# Side-chain chemistry at a nanobody interface with a RelE/StbE toxin

## The site

A surface that interleaves nonpolar side chains with charges and exposed backbone poses a chemical problem: a binder must cover the greasy parts while replacing the hydrogen bonds that polar groups lose when water is displaced. The surface here, built from strands, loops and a stretch of helix, belongs to a RelE/StbE family mRNA interferase toxin from a type II toxin-antitoxin system of Desulfuromonadia. The binder is a 117-residue nanobody.

Target sequence: MSFRIIWHKGALNDLKQLDKPVRGRIFEKVETYLSQNPASIGKPLKENLAGMFRYRYGDYRVIYVLDLTDQTMTILEVGHRRAVYRR

Starting nanobody: QVQLQESGGGLVQPGGSLRLSCAASGSTISNKVVGWYRQAPGKQREPVAISLDGSSARYAEPVKGRFTISRDNAQNKVYLQMNSLKPEDTAVYYCWLFQRGSGTLSWGQGTQVTVSS

A model of the two together, with the target as the first chain:
């Protein structure tokens, strides 16, 4: 049940802003763990109106959208959890 | 803050077409993820279409080949062209915009589409 991953350019730019060890761990978790069961592992965004989910990794979150028919997941954002609450 | 206003809904016969518009204010839609969802009475809300950027779009299975999402960055609008409409497309249609940084959605008040003989 592994999902094919598409990284939106915004999310790729987000990764580039992270410290190299954190970037590597998040990338690996998304590619090898989250992709296996992304609807179960992540949590729907409030309202979940667009099929969007979040996955928490430490102080960071990964926002993505699923297409269940094509079994693809598109990563939209990688950010620090505290920035969400302050902005 | 972002405000979204849908328009273009109405009553149409099966096989007909409608074009929905979504006017955005308070933020540009350029380089942002935008989309449409719908909700029929007594049903769960469901995704319809998503535009990842100006050239990349995805559609829910029931509307593939019939609906097209597009945008006009100069007018800051999102569109949904709906062709070959069926009674099961009857719903309130909402546009939405993904807010980077906050990780939340903004959406409008919706526009009613009714497909009936």
């Amino acid at each position: 049940m592994s999902f094919r991953i598409i990284w939106h350019k915004g999310a790729l730019n987000d990764l580039k802003q992270l410290d190299k060890p954190v970037r590597g761990r998040i990338f690996e978790k998304v590619e090898t763990y989250l992709s296996q069961n992304p609807a179960s592992i992540g949590k729907p965004l409030k309202e979940n109106l667009a099929g969007m989910f979040r996955y928490r990794y430490g102080d960071y979150r990964v926002i993505y959208v699923l297409d269940l028919t094509d079994q693809t997941m598109t990563i939209l954002e990688v950010g620090h959890r505290r920035a969400v609450y302050r902005r | 803050q972002v405000q979204l206003q849908e328009s273009g809904g109405g009553l149409v016969q099966p096989g007909g077409s409608l074009r929905l518009s979504c006017a955005a204010s308070g933020s540009t839609i350029s380089n942002k993820v935008v989309g449409w969802y719908r909700q029929a009475p007594g049903k769960q809300r469901e995704p319809v279409a998503i535009s990842l950027d100006g050239s990349s779009a995805r559609y829910a299975e029931p509307v593939k080949g019939r609906f097209t999402i597009s945008r006009d960055n100069a007018q800051n609008k999102v569109y949904l062209q709906m062709n070959s409409l069926k009674p099961e497309d009857t719903a309130v249609y909402y546009c939405w915009l993904f807010q980077r940084g906050s990780g939340t959605l903004s959406w409008g008040q919706g526009t009613q589409v009714t497909v009936s003989s």

All structures and binding changes are computed predictions, not measurements. Residues are numbered sequentially along each chain rather than by an antibody scheme. Each round mutates the parent sequence, meaning the best design up to that point. Target residues are labelled as such, and all others belong to the nanobody.

## The strand face

Round 1. With Ser56→Asp/Phe98→Tyr/Gly103→Met, predicted binding improves. In CDR3, Tyr98 keeps the phenylalanine's contact with target Met52 and Ile63, gives up target Leu76, and hydrogen bonds to target Glu77. Gly103 only grazes the surface, whereas methionine reaches target Arg61, Ile63, Glu77 and Gly79. CDR2 position 56 has no lasting contact either way. The hydroxyl and the added nonpolar cover are both plausible contributors, and all three mutations are carried forward.

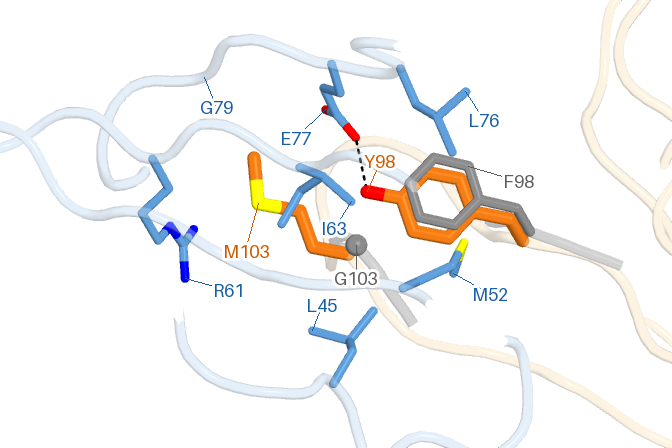
Phe98→Tyr and Gly103→Met near target Met52, Arg61, Ile63 and Glu77, with old side chains in gray, new ones in orange and target residues in blue. Only one of the repeated predictions is pictured each time, with dashes for its possible hydrogen bonds; the discussion ignores those that don't recur across predictions.

Round 2. The computed verdict on Lys32→Arg/Leu52→Phe is improved binding. CDR2's Leu52 merely brushes target Thr74 and Leu76, while phenylalanine rests against both and makes a backbone hydrogen bond to target His8. The broader ring probably covers this patch better. Neither residue at CDR1 position 32 engages the target consistently. Both mutations enter the parent sequence.

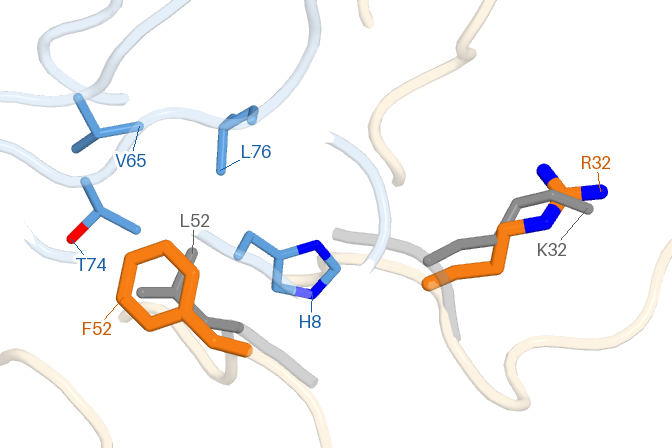
Leu52→Phe and Lys32→Arg, with target His8, Val65, Thr74 and Leu76.

## CDR3 against the target's loops and helix

Round 3. The Leu105→Ser variant's affinity is estimated to be higher than that of the parent sequence. This CDR3 residue exchanges nonpolar contact with target Leu49 and Met52 for a hydrogen bond to the backbone of target Asn48. Framework Tyr37 moves from target Leu49 to Ala50, and Pro47 meets target Gly51. A small polar side chain seems to let this loop settle against the nanobody. Ser105, tested alone, is retained.

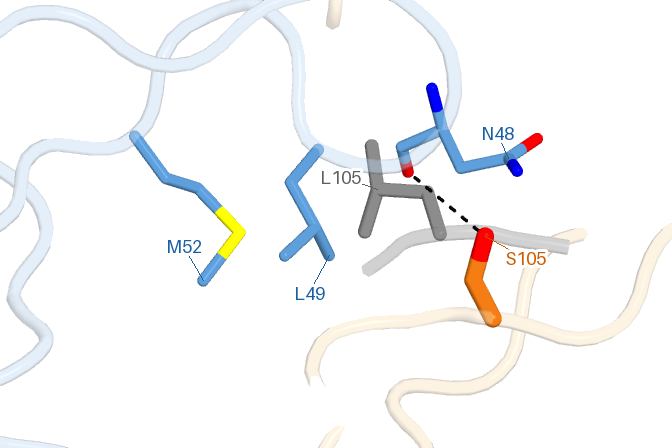
Leu105→Ser beside target Asn48, Leu49 and Met52.

Round 4. In simulations of the complex, the Ser55→Asn/Arg100→Trp variant is predicted to bind less favorably than the parent sequence. CDR3's Arg100 forms a salt bridge with target Asp14 and hydrogen bonds to the backbones of target Gly10 and Leu76. Tryptophan keeps the bond to target Leu76 and touches target His8, but loses the other two polar links, which is the likelier cost. In CDR2, Asn55 gives up only a glancing contact with target Ile6. Neither mutation is kept.

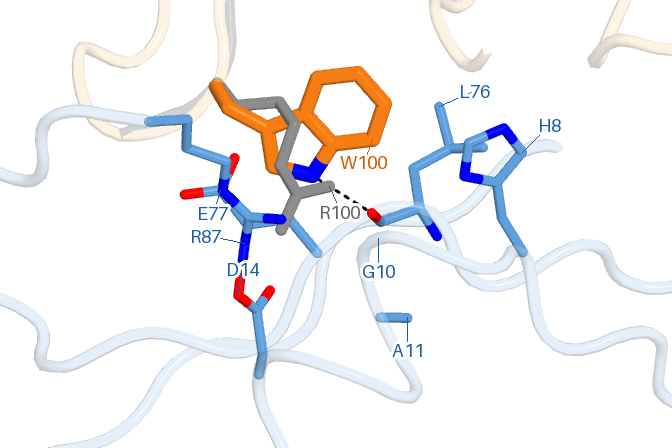
Arg100→Trp among target His8, Gly10, Asp14, Leu76 and Glu77.

Round 5. With Met103→Phe/Thr104→Asp, predicted binding holds steady. Phenylalanine covers the same target residues as methionine: Leu45, Leu49, Arg61 and Ile63. Aspartate turns a marginal contact into a hydrogen bond with target Asn48, without evident net benefit. Position 103 appears to accept either hydrophobic shape, although the two CDR3 changes could offset each other. The parent sequence stands.

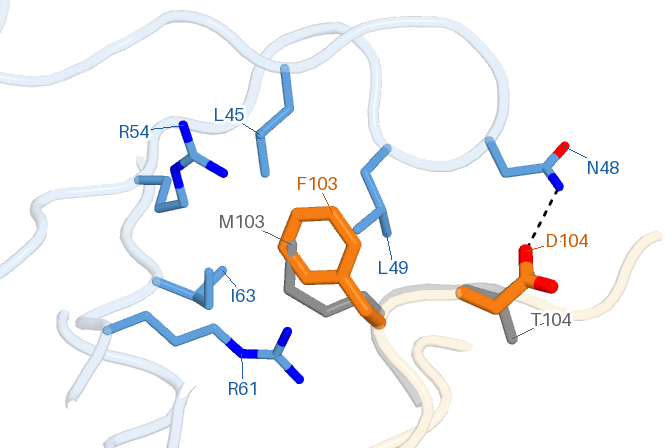
Met103→Phe and Thr104→Asp with target Leu45, Asn48, Leu49, Arg61 and Ile63.

Round 6. The computed verdict on Gly101→Pro/Ser105→Asp is greatly reduced binding. Proline has no amide hydrogen and stiffens CDR3; the backbone bond to target Glu77 disappears, and the ring lies against target Tyr85 instead. Asp105 touches target Met52 but does not reproduce serine's bond to the backbone of target Asn48. The nanobody shifts, drawing Ile50 and Phe52 away from target Val65. Either lost bond could matter, and both mutations are discarded.

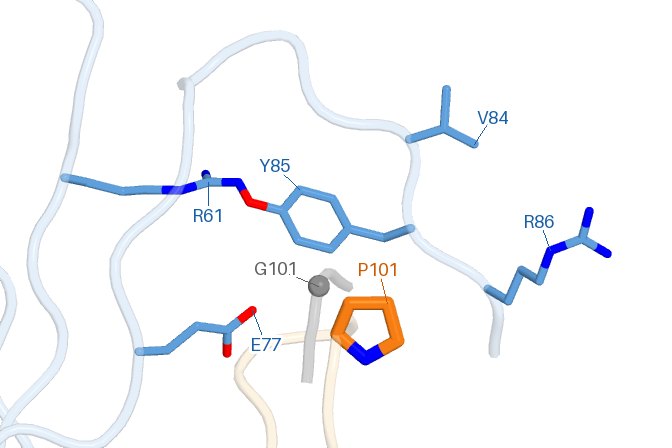
Gly101→Pro near target Arg61, Glu77 and Tyr85.

## CDR2 along the strands

Round 7. The Asp53→Gln/Arg58→Phe variant's affinity is estimated to exceed that of the parent sequence. Asp53 has no stable partner, whereas the longer, neutral glutamine hydrogen bonds to the backbones of target Trp7 and Lys9 and leans on target His8. Phe58 lies over target Val65, Leu66 and Asp67, as arginine does, but forgoes the bond to the backbone of target Leu66. A ring may cover this strand at a lower desolvation cost than a charged group. Both mutations are carried forward, with their separate shares unresolved.

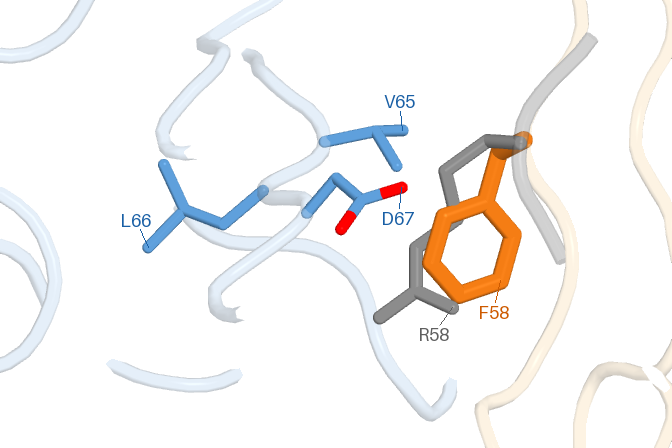
Arg58→Phe over target Val65, Leu66 and Asp67.

Round 8. In the modelled complex, the Phe52→Leu/Phe58→Arg variant is expected to bind less favorably than the parent sequence. Leu52 still reaches target Val65 and Thr74, but not Leu76. Arg58 leaves target Val65 and Leu66 and hydrogen bonds to target Thr72 and Thr74, while framework Lys64 loses its salt bridge with target Asp70. The new polar bonds apparently fail to make up for these losses, so both phenylalanines stay.

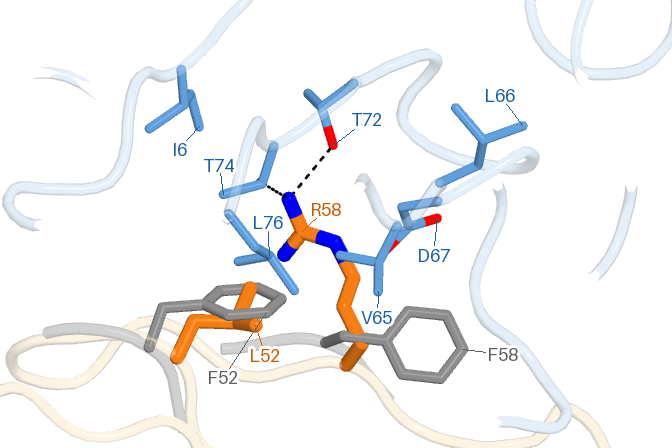
Phe52→Leu and Phe58→Arg with target Val65, Asp67, Thr72, Thr74 and Leu76.

Round 9. With Gln53→Asp/Phe58→Arg/Met103→Gly, predicted binding weakens. Asp53 abandons glutamine's backbone partners, and in CDR3 Gly103 uncovers target Leu45, Arg61 and Ile63. Arg58 here touches target Val65 and bonds to the backbone of target Leu66, but leaves target Asp67. With several regions disturbed, no single reversion can be blamed, and none is adopted.

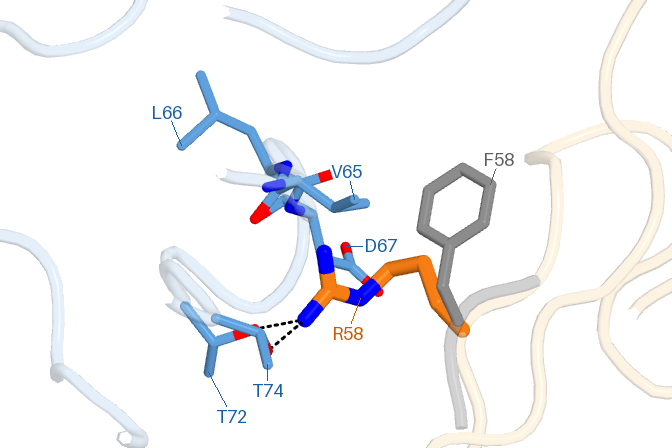
Phe58→Arg near target Val65, Leu66 and Asp67.

Round 10. The computed verdict on Phe52→Glu/Ser105→Glu is sharply reduced binding. Glu52 vacates target Val65, Thr74 and Leu76, only skimming target His8 and Gly10. CDR3's Glu105 trades the bond with target Asn48 for contact with target Leu45. The nanobody reorients, and Tyr37 releases target Ala50. Carboxylates are costly to bury without a partner, which may explain the result. The parent sequence is unchanged.

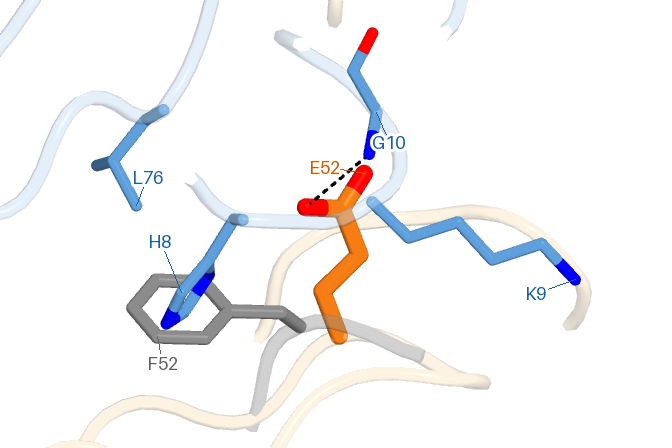
Phe52→Glu with target His8, Gly10 and Leu76, the old binder superimposed on the new pose.

## CDR3 and the target's acidic residues

Round 11. The Gln53→Leu/Tyr98→Trp/Arg100→Leu variant's affinity is estimated to be far below that of the parent sequence. No reliable binding arrangement emerges, so its contacts are unknown. The mutations remove CDR2's glutamine amide, the hydroxyl that meets target Glu77 and the charge that meets target Asp14. Losing these polar groups together is a plausible cause. The variant is set aside.

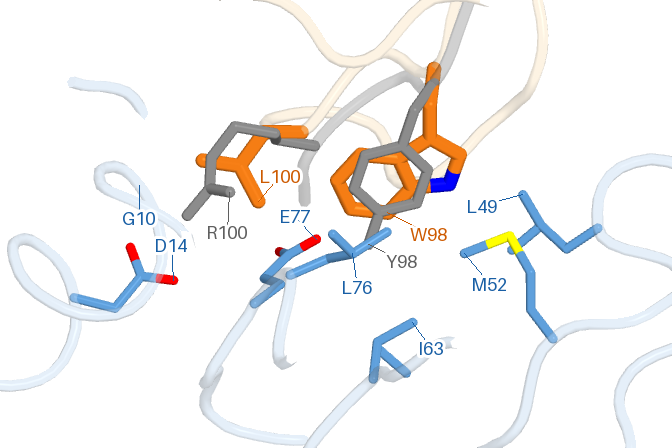
Tyr98→Trp and Arg100→Leu with target Asp14, Met52, Ile63 and Glu77, the variant superimposed on the earlier design's pose.

Round 12. In simulations, the Tyr59→His/Arg100→Lys/Gly101→Leu variant is predicted to bind less favorably than the parent sequence. Lysine preserves the salt bridge with target Asp14 but not the bonds to the backbones of target Gly10 and Leu76, suggesting that arginine's branched guanidinium offers more than charge. Leu101 keeps the backbone bond to target Glu77, although Tyr98 slips off target Ile63. CDR2 position 59 remains peripheral, just reaching target Asp67. None of the three is kept.

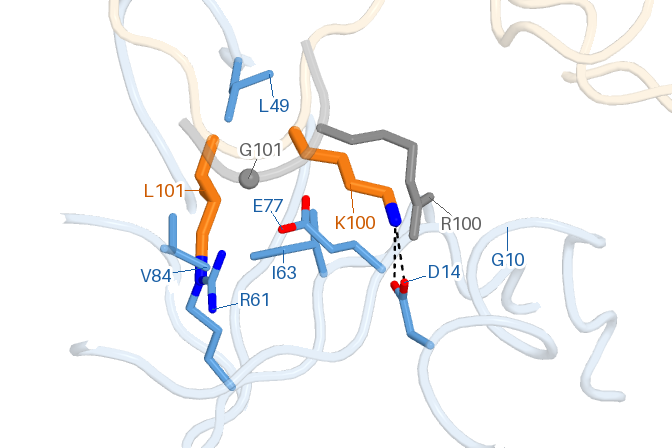
Arg100→Lys and Gly101→Leu near target Gly10, Asp14, Arg61 and Glu77.

## CDR2 positions 52 and 58 and the base of CDR3

Round 13. With Phe52→Gln, predicted binding weakens greatly. Glutamine touches and hydrogen bonds to target Thr74, but contact with target Val65 and Leu76 is lost, along with the backbone bond to target His8. Farther away, Lys64 parts from target Asp70. This single mutation shows that position 52 matters, probably because a polar amide cannot replace a broad nonpolar face. Phenylalanine stays.

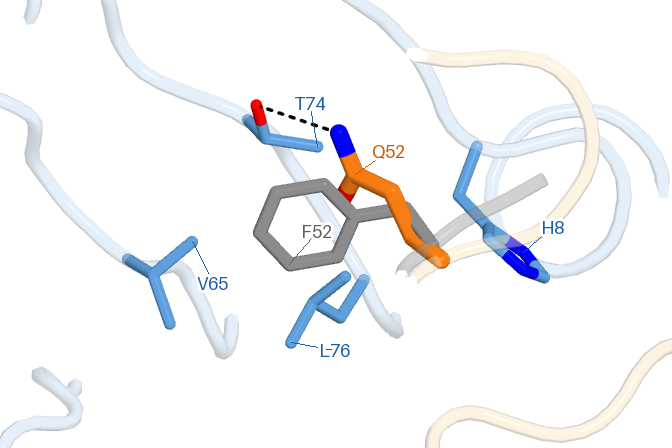
Phe52→Gln with target His8, Val65, Thr74 and Leu76.

Round 14. The computed verdict on Phe52→Leu/Ser105→Leu is much reduced binding. Leu52 retains the backbone bond to target His8 and contact with target Thr74, but misses target Val65 and Leu76. Leu105 touches target Asn48 and Leu49 without serine's hydrogen bond, and Trp96 also loses its bond to the backbone of target Asn48. The result agrees with rounds 2 and 3, and neither leucine is restored.

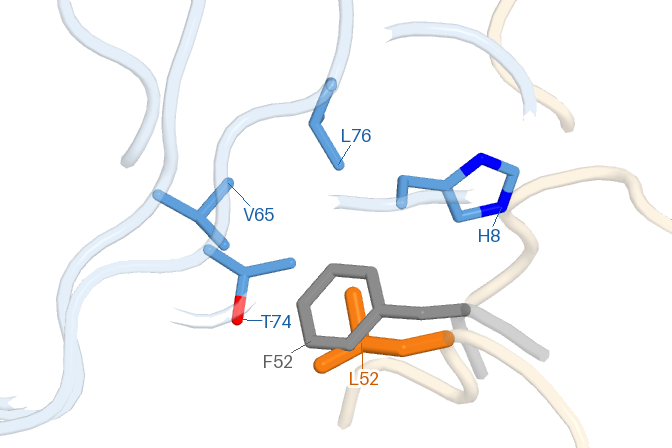
Phe52→Leu against target His8, Val65, Thr74 and Leu76.

Round 15. The Phe58→Arg/Met103→Gly variant's affinity is estimated to be far lower than that of the parent sequence. Arg58 touches only target Asp67, and Gly103 has no persistent contact, leaving two nonpolar patches less covered. Round 9 contains the same mutations plus Gln53→Asp, yet its predicted loss is smaller. The contacts do not readily explain this, and it cautions against crediting Gln53 alone. The parent sequence is retained.

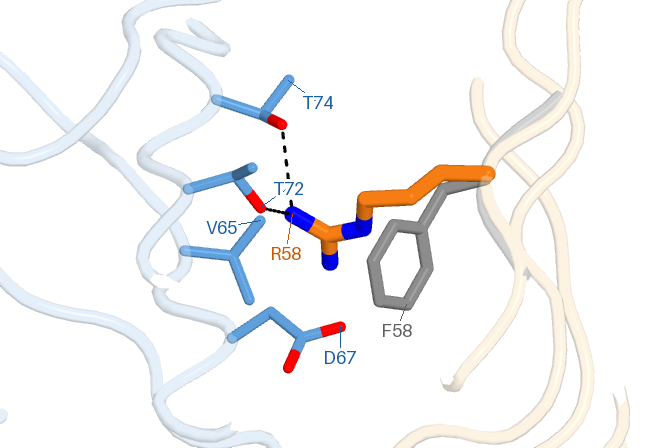
Phe58→Arg near target Val65 and Asp67, with the old binder overlaid on the new pose.

Round 16. In the modelled complex, the Phe52→Tyr/Ser105→Trp variant is expected to bind far less favorably than the parent sequence. Tyrosine keeps most of phenylalanine's contacts, missing only target Leu76. Trp105 scarcely reaches target Asn48 and makes no bond to it, while Phe58 lifts off target Val65 and Leu66. Bulk at position 105 may unseat the nanobody, but the tyrosine hydroxyl could also contribute. Both mutations are dropped.

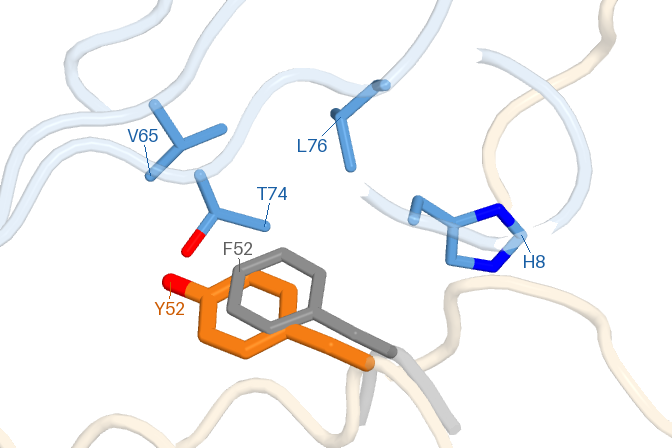
Phe52→Tyr alongside target His8, Val65, Thr74 and Leu76.

Round 17. With Phe58→Arg/Ser105→Leu, predicted binding falls steeply. Arg58 touches target Asp67 and bonds to target Thr72, but leaves target Val65 and Leu66. Leu105 returns to target Leu49 and Met52, as Tyr37 and Pro47 lose target Ala50 and Gly51. This largely reverses round 3 and supports the idea that serine helps seat the framework. Neither mutation is kept.

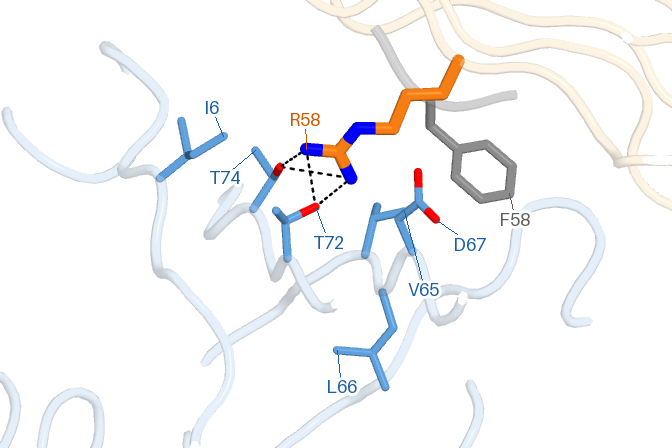
Phe58→Arg among target Val65, Leu66, Asp67 and Thr72.

## Across CDR2 and CDR3

Round 18. The computed verdict on Phe58→Asp/Arg100→Lys/Met103→Tyr is greatly reduced binding. The complex cannot be modelled with confidence, so any explanation rests on the parent's structure. There, Asp58 would put a negative charge beside target Asp67, Lys100 would lack arginine's hydrogen-bonding reach, and Tyr103 would bring a hydroxyl toward target Leu45 and Ile63. The variant is discarded.

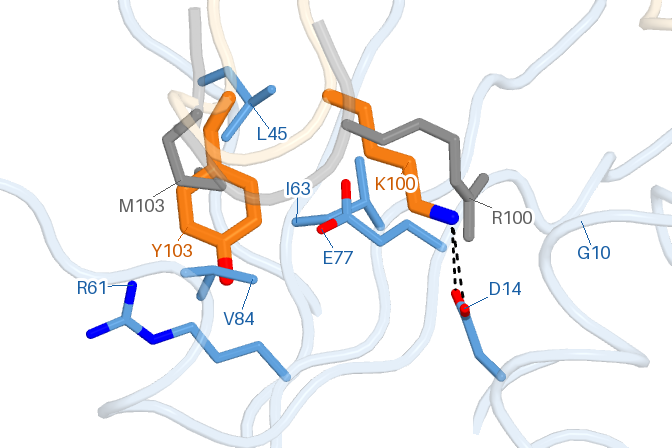
Met103→Tyr and Arg100→Lys with target Asp14, Leu45, Arg61, Ile63 and Glu77.

Round 19. The Gln53→Leu/Trp96→Tyr/Ser105→Asn variant's affinity is estimated to be far below that of the parent sequence. Leu53 cannot bond to the backbones of target Trp7 and Lys9 and finds no stable contact. In CDR3, the smaller Tyr96 loses tryptophan's bond to the backbone of target Asn48 and hardly reaches target Met52. Asn105 preserves serine's hydrogen bond, which points tentatively to the other two mutations. None is adopted.

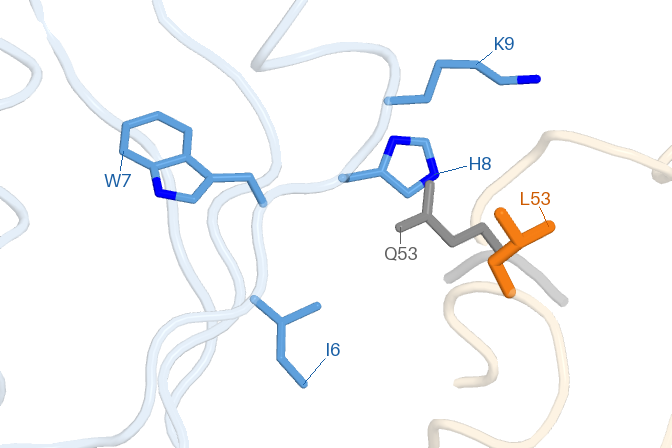
Gln53→Leu beside target Trp7, His8 and Lys9.

## The whole interface

The best design is the parent sequence established in round 7, carrying Lys32→Arg/Leu52→Phe/Asp53→Gln/Ser56→Asp/Arg58→Phe/Phe98→Tyr/Gly103→Met/Leu105→Ser. Its predicted binding is far better than that of the starting nanobody, and its interface is modelled with confidence.

Final sequence: QVQLQESGGGLVQPGGSLRLSCAASGSTISNRVVGWYRQAPGKQREPVAISFQGSDAFYAEPVKGRFTISRDNAQNKVYLQMNSLKPEDTAVYYCWLYQRGSMTSSWGQGTQVTVSS

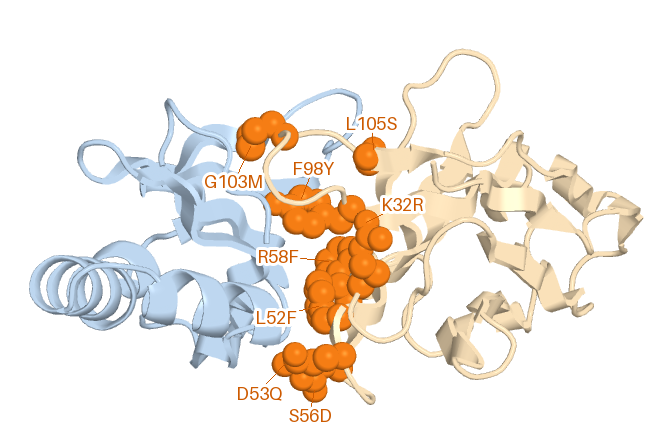
The final complex, with the target in pale blue, the nanobody in pale orange and side chains that differ from the start as orange spheres.

## What this target wants

The predictions favor nonpolar cover on the target's strands. Phe52 spans target Val65, Thr74 and Leu76, and Phe58 lies along target Val65 to Asp67. Position 103 suits methionine, or possibly phenylalanine, over target Leu45, Arg61 and Ile63. Trp96 and Tyr98 combine ring contact at target Met52 with hydrogen bonds to target Asn48 and Glu77, respectively.

Around these residues, the predictions favor well-placed polar groups. Arg100 serves both target Asp14 and the nearby backbone, position 101 offers its own backbone to target Glu77, and small, neutral Ser105 meets the backbone of target Asn48. Gln53 bonds to the backbones of target Trp7 and Lys9, though its separate value is uncertain. The framework also contributes, with Tyr37 and Pro47 at target Ala50 and Gly51, and Lys64 pairing with target Asp67 and Asp70.

The predictions disfavor polar or smaller residues at 52, charges at 58, replacement of Arg100, proline at 101, glycine at 103, and bulky or acidic residues at 105. Only positions 52 and 105 are tested by single mutations, so the other preferences remain inferences from combined changes.